Target, chloroplastic FAD synthetase 1 (RIBF1) from Arabidopsis thaliana: AEGLSPVAGGIVALGKFDALHIGHRELAIQAARIGTPYLLSFVGLAEVLGWKPRAPIVAKCDRKRVLSSWASYCGNIAPVEFEIEFASVRHLNPQQFVEKLSRELRVCGVVAGENYRFGYRASGDASELVRLCKDFGISAYIINSVMDKNQVSVNTEEEDSKSKERGQVSSTRVRHALAAGDVRYVTELLGRPHRVISRTRTQDLTSKRGRISLQTSSLLNLPPGNGVYKACSLIVGDKHPISCKVIVDTSNLYIETEEERFHNSDESQEFQLLGIEFG

Starting binder, a 122-residue nanobody: ELQLVESGGGLVQAGGSLTVSCAASGRTFSDYAMGWSRQAPGKERELVAGITSGGSTYYADTVKGRFTISRDNAKNTLYLQMNSLKPEDTAMYYCAAKPSYWYDLYDDYDYWGQGTQVTVSG

A model of the two together, with the target as the first chain:
């Protein structure tokens, strides 16, 4: 074809990058040590497989900010996310997928975790990825799983004196920590504070007494569990973060600040994006 | 919507054997990668075994050689055969499922059962 694919000549990290947690970051770091780093993500899975959609851990509109923050780890080159429709690859066997990477996408290399599975019915594993990549002239690098290190919940009465390791960092672990309201632990797993994005009516941002009330239905990604979170930040547009307390319940999220007046975004827009950082 | 119900837990003496099972309903079972996780009191949940839709298996080092995961797609049932049980295997055992797709077997389980208790004495 006349044009090159967007990832041609690059090093593609393979995986499901829903949380962009520190394990995902490690794949990007290793890709960047080898060449131009990309993350290869699949889209359309729920539709193809007939699943009930789940709230994402990272809002789609916030993913570029997170990836840009990885530039300092990646030789000042922020990794770029490349999306493939899952329907277009769902039935490929492992060899056909690696052929697509080589011949259609023209990647130079791949990076994957040691537990990576691919191909129809997950029939390929990391060893097969390495073997097939060699056959097709692509470098393949298998990265050890990032382990959750010796961290103890601040509120537990019993210190974990017997176990110093909590297992593999994973999106499942992030979701469980969020549900428990353990935002400090979520920060450790993500390598950053968790940011929840709300699509908020502009008029609600000018409604003051130091309190904003949002419906959980306006959130674009997964909030922490019901509770009171005292060390939060409110982000409105490109302005400096505003310290706040956030109260989460089943139907609503309440943001309270010492400041009675918020600096408004462009008042000509009906809706604006509001960021809420926990911890 | 996929629903998972575990059964077969109980009390067993150290060195003994036990099989737990997980019945799935609501969606085609064969489309899913399945796994067993366990959680002991005061501990984090740990994936101990996984099986892809195509039948490939994974085991945590702590259970390798002692536990066997299997599936019967015609009956929509997942099994975990546990042999040479130790007191440290005492835990609530959860059946989990995720789409049979291209990702780490450790990550992103979407559906969970309520669990079945396994207690190993001695």
């Amino acid at each position: 074809a006349e044009g090159l694919s967007p990832v041609a000549g690059g090093i593609v990290a393979l995986g499901k990058f829903d949380a962009l947690h520190i394990g995902h970051r490690e794949l990007a770091i290793q890709a960047a040590r080898i060449g131009t780093p990309y993350l290869l993500s699949f889209v359309g899975l729920a539709e193809v497989l007939g699943w009930k959609p789940r709230a994402p851990i990272v809002a789609k509109c916030d993913r570029k900010r997170v990836l840009s923050s990885w530039a300092s780890y990646c030789g000042n080159i922020a990794p770029v996310e490349f999306e493939i429709e899952f329907a277009s690859v769902r039935h490929l066997n492992p060899q056909q997928f690696v052929e697509k990477l080589s011949r259609e996408l023209r990647v130079c290399g791949v990076v994957a975790g040691e537990n990576y599975r691919f191909g129809y019915r997950a029939s390929g594993d990391a060893s097969e990825l390495v073997r097939l990549c060699k056959d097709f002239g692509i470098s393949a690098y298998i990265i050890n799983s990032v382990m959750d290190k010796n961290q103890v919940s601040v509120n537990t009465e019993e210190e974990d004196s017997k176990s110093k390791e909590r297992g593999q960092v994973s999106s499942t672990r992030v979701r469980h920590a969020l549900a428990a309201g353990d935002v400090r632990y979520v920060t450790e797993l993500l390598g950053r504070p968790h940011r929840v994005i709300s699509r908020t009516r502009t008029q609600d941002l000018t409604s003051k007494r130091g309190r904003i009330s949002l419906q959980t239905s306006s959130l674009l990604n997964l909030p922490p569990g019901n509770g009171v979170y005292k060390a939060c930040s409110l982000i409105v547009g490109d302005k400096h973060p505003i310290s706040c307390k956030v109260i989460v319940d089943t139907s609503n999220l309440y943001i309270e600040t010492e400041e009675e007046r918020f600096h408004n975004s462009d008042e000509s827009q009906e809706f604006q994006l509001l960021g809420i950082e926990f911890g | 919507e996929l629903q998972l119900v575990e059964s077969g837990g109980g009390l067993v003496q150290a060195g003994g054997s036990l099989t737990v099972s997980c019945a799935a309903s609501g969606r085609t079972f064969s489309d899913y990668a399945m796994g067993w996780s366990r959680q002991a009191p005061g501990k984090e949940r740990e994936l101990v075994a996984g099986i892809t839709s195509g039948g490939s298996t994974y085991y945590a080092d702590t259970v390798k050689g002692r536990f066997t995961i299997s599936r019967d797609n015609a009956k929509n049932t997942l099994y975990l055969q546990m042999n040479s049980l130790k007191p440290e295997d005492t835990a609530m055992y959860y059946c989990a499922a995720k789409p049979s797709y291209w990702y780490d077997l450790y990550d992103d389980y979407d559906y969970w059962g309520q669990g079945t208790q396994v207690t190993v004495s001695g």

The site combines a hydrophobic pocket, lined by target Phe42, Phe86, Val89, Phe97 and Phe118, with basic surroundings that include Lys16, Arg54, Arg117 and Arg121. The nanobody approaches it mainly through CDR3. Numbering is sequential along each chain and follows no antibody scheme. All structures here, and all calls on whether binding rises, falls or holds, are computed rather than measured.

The first design changes leucine 105 to serine, and predicted affinity goes down. Binder Leu105 rests against target Arg117, and a small polar serine probably cannot cover the arginine's aliphatic stem as well. The variant has no reliable modelled pose to confirm this. The starting sequence remains the working design.

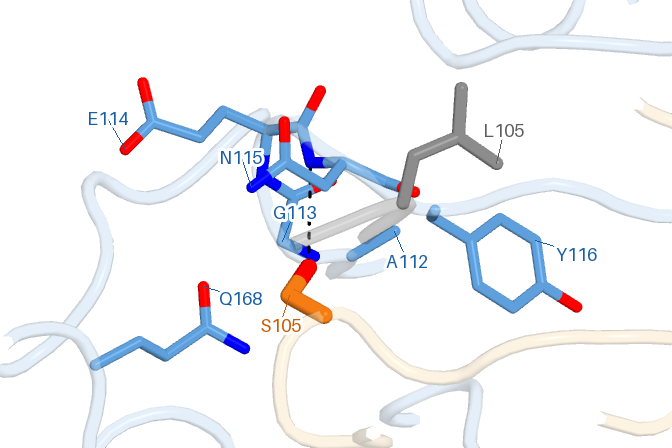
Leucine 105 to serine near target Asn115, Tyr116 and Gln168, with the old side chain overlaid in gray, the new one in orange and target residues in blue. Throughout, dashed lines are the polar contacts of just the one model drawn; some don't hold up in repeat predictions, and the text doesn't count them.

Changing proline 99 to leucine and tyrosine 106 to serine is predicted to spare affinity. Binder Leu99 meets target Leu49 and Trp51, just as proline does. Binder Ser106 stays against target Asn115 and replaces the ring's packing against Gln168 with a hydrogen bond. These look like even trades, and neither is kept.

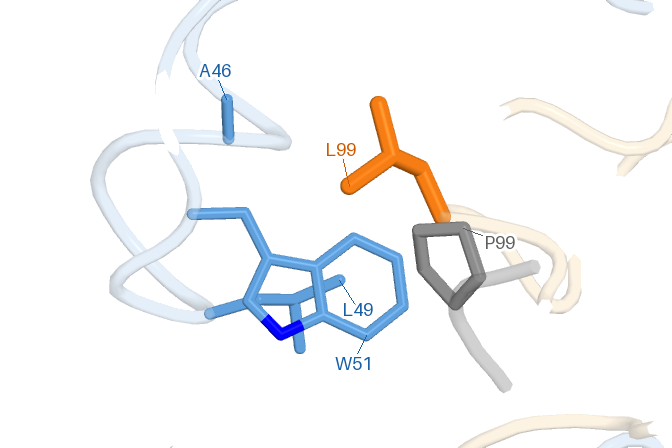
Proline 99 to leucine beside target Ala46, Leu49 and Trp51.

Applied together, lysine 98 to arginine and tyrosine 106 to serine are predicted to be neutral for binding. Binder Lys98 has no consistent target partner, so there may be little to lose there. This variant cannot be placed with confidence, which leaves Ser106's contacts unknown. The working design stays as it is.

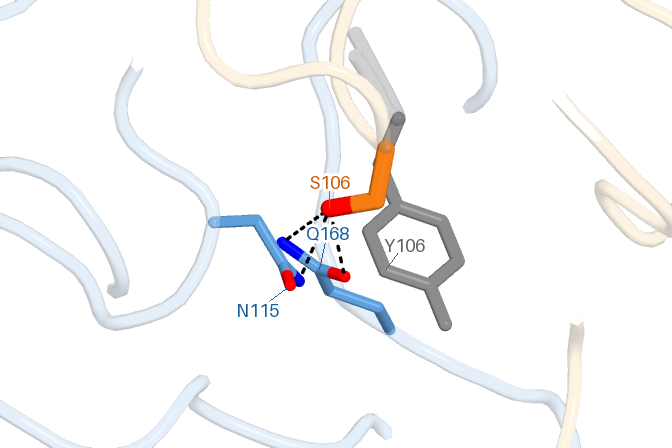
Tyrosine 106 to serine beside target Asn115 and Gln168.

For serine 100 to tyrosine with tyrosine 101 to glutamate, the computed call is improved binding. Binder Ser100 only grazes the target, whereas Tyr100 lies against target Lys16 and Leu45, taking over part of the old Tyr101's role. Binder Glu101 sits loosely near target Arg121, where its charge may be welcome, and binder Leu105 gains a backbone hydrogen bond to target Asn115. The credit cannot be divided, and both substitutions enter the working design.

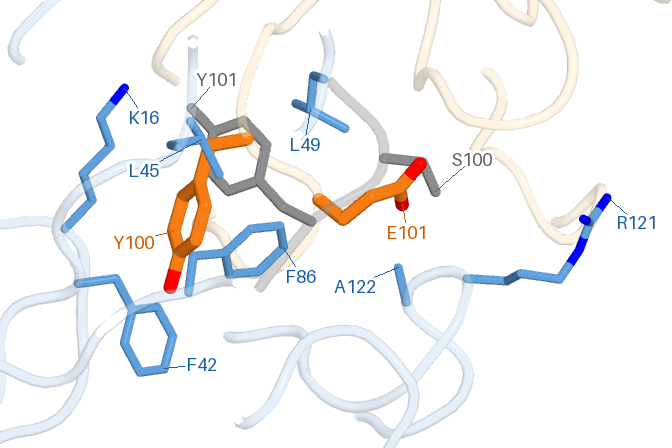
Serine 100 to tyrosine and tyrosine 101 to glutamate among target Lys16, Leu45, Phe86 and Arg121.

With tyrosine 100 to serine, glutamate 101 to tyrosine and tyrosine 106 to proline, predicted affinity drops sharply. This undoes the previous pair and removes a ring that lies against target Asn115. Proline may also distort the loop, though there is no trustworthy pose to inspect. The design is set aside.

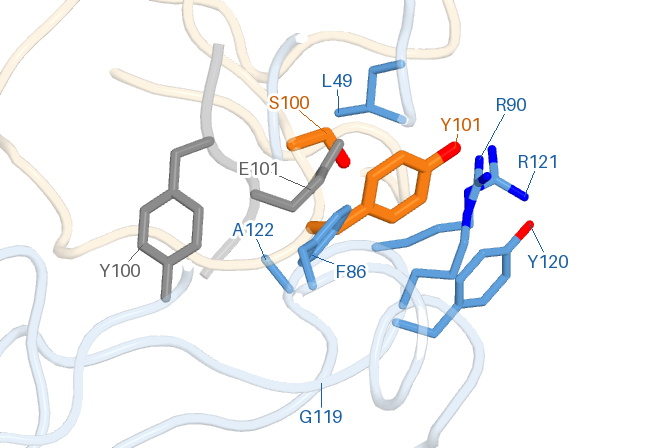
Tyrosine 100 to serine and glutamate 101 to tyrosine near target Phe86, Arg90 and Arg121.

Combining glutamate 101 to tyrosine, tyrosine 103 to glutamate, tyrosine 106 to serine and tyrosine 109 to phenylalanine boosts predicted affinity. Binder Tyr101 again covers target Lys16, Leu45 and Phe86. Binder Glu103 keeps the backbone hydrogen bond to target Arg117 and settles against Lys16, a plausible charge match. Binder Ser106 hydrogen-bonds to target Gln168, and the backbone of binder Phe109 reaches target Arg54 as well as Thr172. All four are carried forward, with none isolated as the cause. In this new working design, binder Tyr100 lies against target Tyr120 and Arg121 and hydrogen-bonds to Arg90.

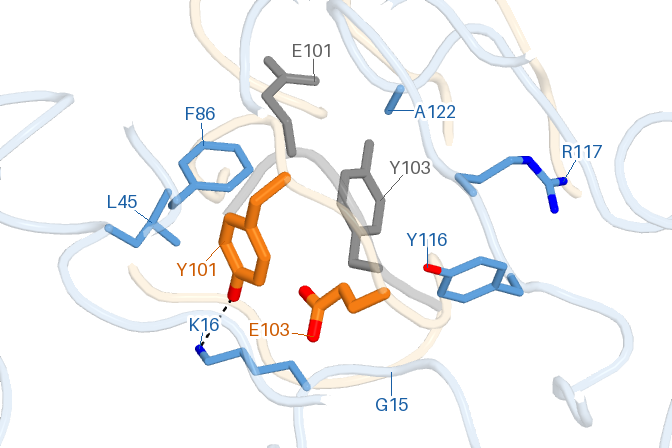
Glutamate 101 to tyrosine and tyrosine 103 to glutamate among target Lys16, Leu45, Phe86 and Arg117.

On this background, tyrosine 100 to serine with glutamate 103 to tyrosine is predicted to be very detrimental. Serine is probably too short to reproduce Tyr100's contacts, and the negative charge beside target Lys16 disappears. The modelled complex is too uncertain to support more than that inference, and neither substitution is kept.

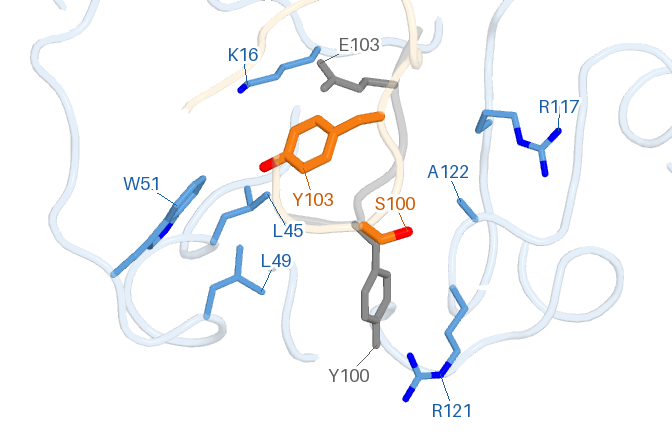
Tyrosine 100 to serine and glutamate 103 to tyrosine near target Lys16, Arg117 and Arg121.

For tyrosine 101 to glutamate, glutamate 103 to tyrosine and phenylalanine 109 to tyrosine, computed binding is weaker than in the working design. Binder position 101 gives up target Lys16, Leu45 and Phe86 for Arg121. Binder Tyr103 fits against target Gly15, Lys16 and Phe42, but CDR2 loses hydrogen bonds to the backbone of target Arg121. The new packing apparently does not cover the losses, and the design is dropped.

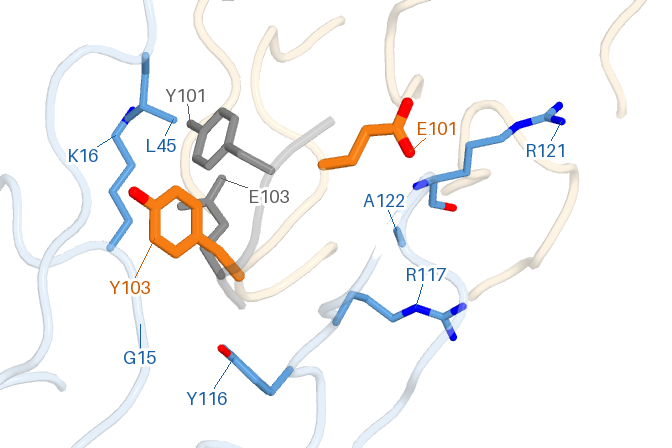
Tyrosine 101 to glutamate and glutamate 103 to tyrosine among target Lys16, Leu45, Arg117 and Arg121.

Outside CDR3, predicted affinity for the design with arginine 27 to glutamine, serine 30 to alanine and serine 56 to tyrosine goes far down. In the working design, binder Arg27 hydrogen-bonds to the backbone of target Gly50 and binder Ser56 to target Arg117, while Ser30 makes only glancing contact. Disturbing those bonds or crowding Arg117 with a ring could be responsible, but no dependable pose emerges. All three are discarded.

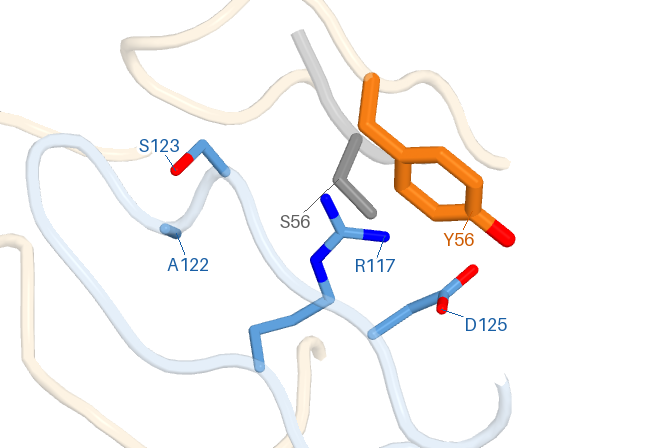
Serine 56 to tyrosine near target Arg117, Ala122, Ser123 and Asp125.

Changing tyrosine 100 to serine, tyrosine 101 to glutamate and glutamate 103 to tyrosine severely compromises predicted affinity. Binder Ser100 hardly reaches the target, and Glu101 lands against target Leu45, Leu49 and Phe86, a greasy setting likely to penalize a carboxylate. New salt bridges from binder Asp31 to target Arg90 and Arg121 do not rescue it, so the working design stands.

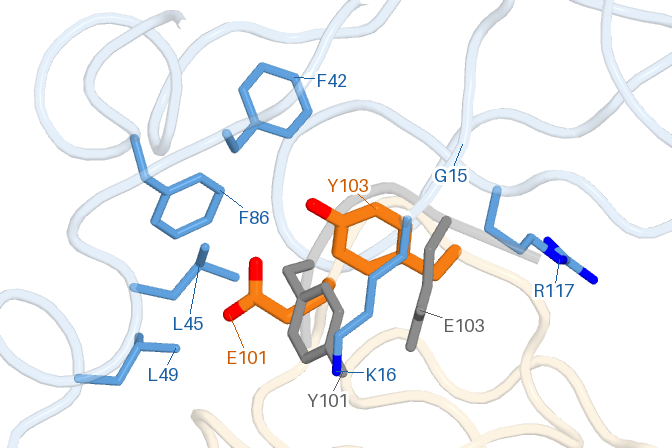
Tyrosine 101 to glutamate and glutamate 103 to tyrosine among target Lys16, Phe42, Leu45, Leu49 and Phe86.

Serine 53 to tyrosine together with tyrosine 100 to glutamate is predicted to benefit binding. Binder Tyr53 stays against target Arg121, though without serine's hydrogen bond. Binder Glu100 lies along target Arg121 and Ala122 and hydrogen-bonds to the Ala122 backbone, and an acid plausibly suits this arginine-rich rim. Binder Asp31 also gains a salt bridge to target Arg90, and binder Tyr101 reaches target Phe42. The substitutions join the working design as a pair, their separate contributions unknown.

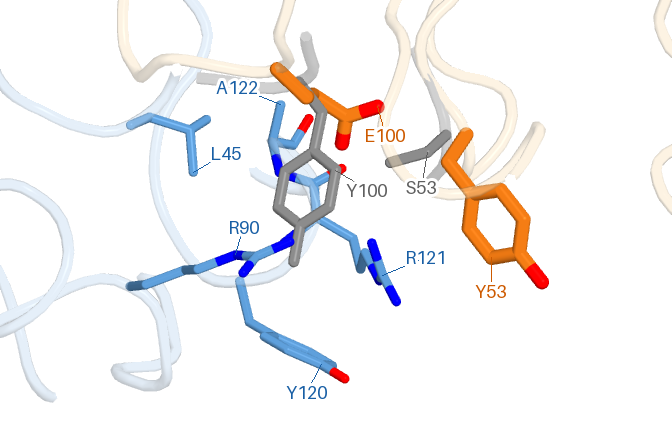
Serine 53 to tyrosine and tyrosine 100 to glutamate near target Arg90, Tyr120, Arg121 and Ala122.

With glutamate 100 to serine, glutamate 103 to tyrosine and phenylalanine 109 to tyrosine, the computed call is much weaker binding. All three positions still make backbone hydrogen bonds, so the cost may lie in removing the acids near target Arg121 and Lys16. Binder Ser30 and Ser56 also lose hydrogen bonds to target Arg121 and Arg117, respectively. Nothing is carried forward.

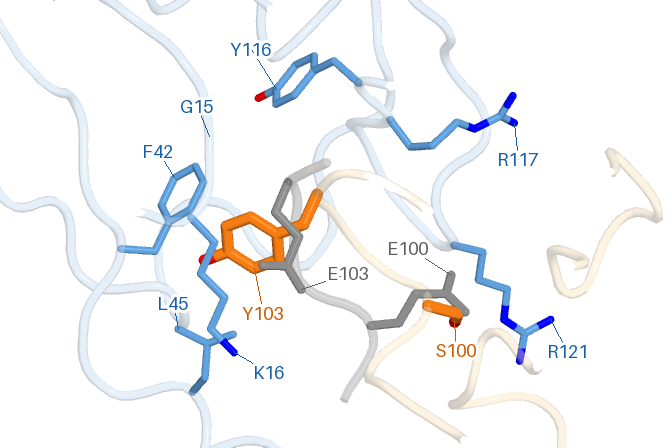
Glutamate 100 to serine and glutamate 103 to tyrosine near target Lys16, Phe42, Arg117 and Arg121.

Predicted affinity for the binder's glycine 50 to alanine variant goes up slightly. Neither residue makes lasting contact with the target, so the contacts do not explain the gain. Alanine might steady the base of CDR2. It enters the working design.

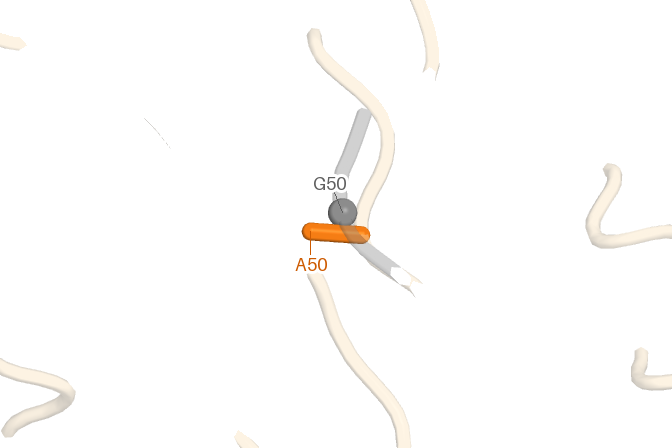
Binder glycine 50 to alanine, with no target residue close enough to be drawn.

Changing glutamate 100 to isoleucine and tryptophan 102 to isoleucine greatly reduces predicted affinity. Binder Trp102 fills the target's phenylalanine-rich pocket and hydrogen-bonds to the backbone of target Gly119. Isoleucine is hydrophobic too, but has neither the indole's reach nor its hydrogen-bond donor. Because Glu100 goes at the same time and the new pose is unreliable, an underfilled pocket is only the likely cause. The design is rejected.

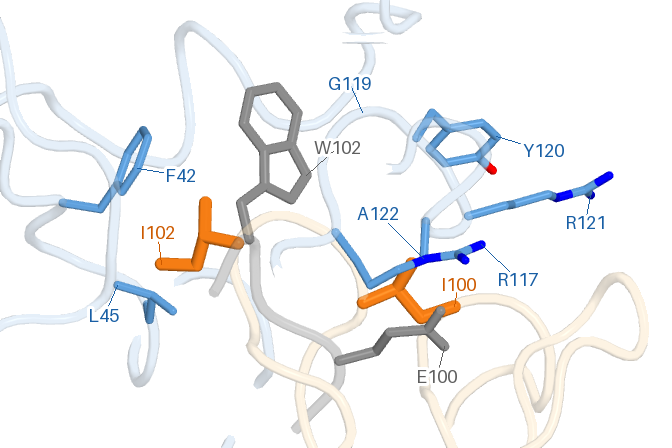
Glutamate 100 to isoleucine and tryptophan 102 to isoleucine near target Phe42, Gly119, Arg121 and Ala122.

Proline 99 to phenylalanine is predicted to be neutral for binding. The ring meets target Leu49 and Trp51, as proline and leucine do. Binder Arg27 gains contact with Trp51 while binder Tyr32 and Tyr111 lose it, suggesting that extra bulk merely reshuffles the packing. Pro99 stays.

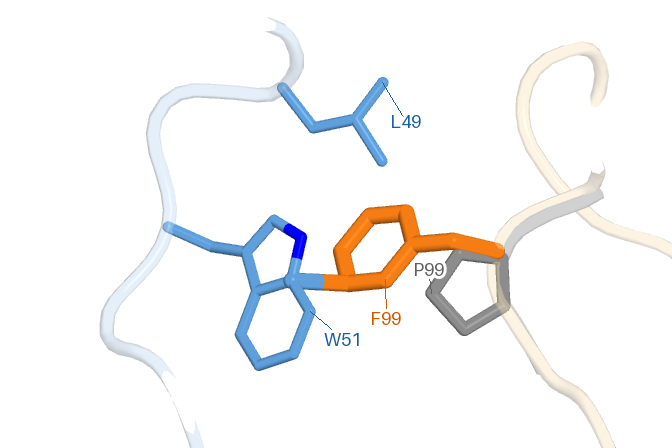
Proline 99 to phenylalanine beside target Leu49 and Trp51.

The best design overall is therefore the one that introduces Ala50: ELQLVESGGGLVQAGGSLTVSCAASGRTFSDYAMGWSRQAPGKERELVAAITYGGSTYYADTVKGRFTISRDNAKNTLYLQMNSLKPEDTAMYYCAAKPEYWEDLSDDFDYWGQGTQVTVSG

It carries glycine 50 to alanine, serine 53 to tyrosine, serine 100 to glutamate, tyrosine 103 to glutamate, tyrosine 106 to serine and tyrosine 109 to phenylalanine. It is predicted to bind far better than the starting nanobody, and its interface is modelled with confidence.

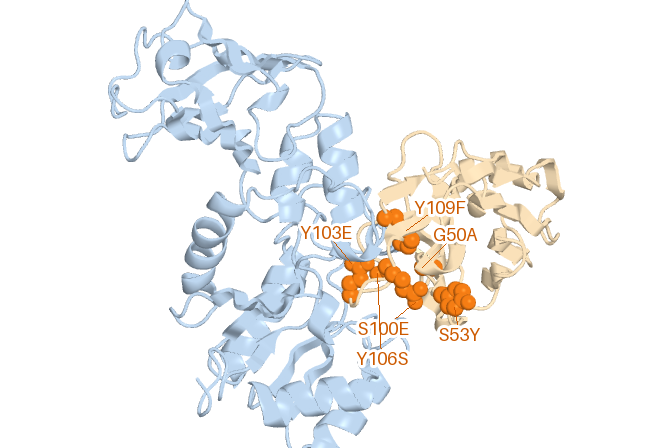
The whole final complex, with the target in pale blue, the binder in pale orange and side chains that differ from the start as orange spheres.

Against this target, the predictions favor an aromatic core flanked by acids. Binder Trp102 occupies the pocket, and Tyr101 covers neighboring target Lys16, Phe42, Leu45 and Phe86. Binder Glu100 sits at target Ala122, next to Arg121, and binder Glu103 against target Lys16, although the evidence for all four positions comes from combined substitutions. Tyrosine also serves at position 100. Binder Asp108 and Asp110, never varied, extend the charge match through salt bridges to the target's Lys16, Arg54 and Arg175 patch.

Around that core, the predictions favor keeping binder Leu105 against target Arg117, along with hydrogen-bonding side chains at binder positions 27 and 56, and they slightly prefer alanine at 50. Position 99 accepts each hydrophobic residue tried, and 106 takes serine or tyrosine. They argue against shrinking Trp102 or Leu105, pushing a carboxylate at 101 into the hydrophobic patch, or returning to serine at 100 together with tyrosine at 103.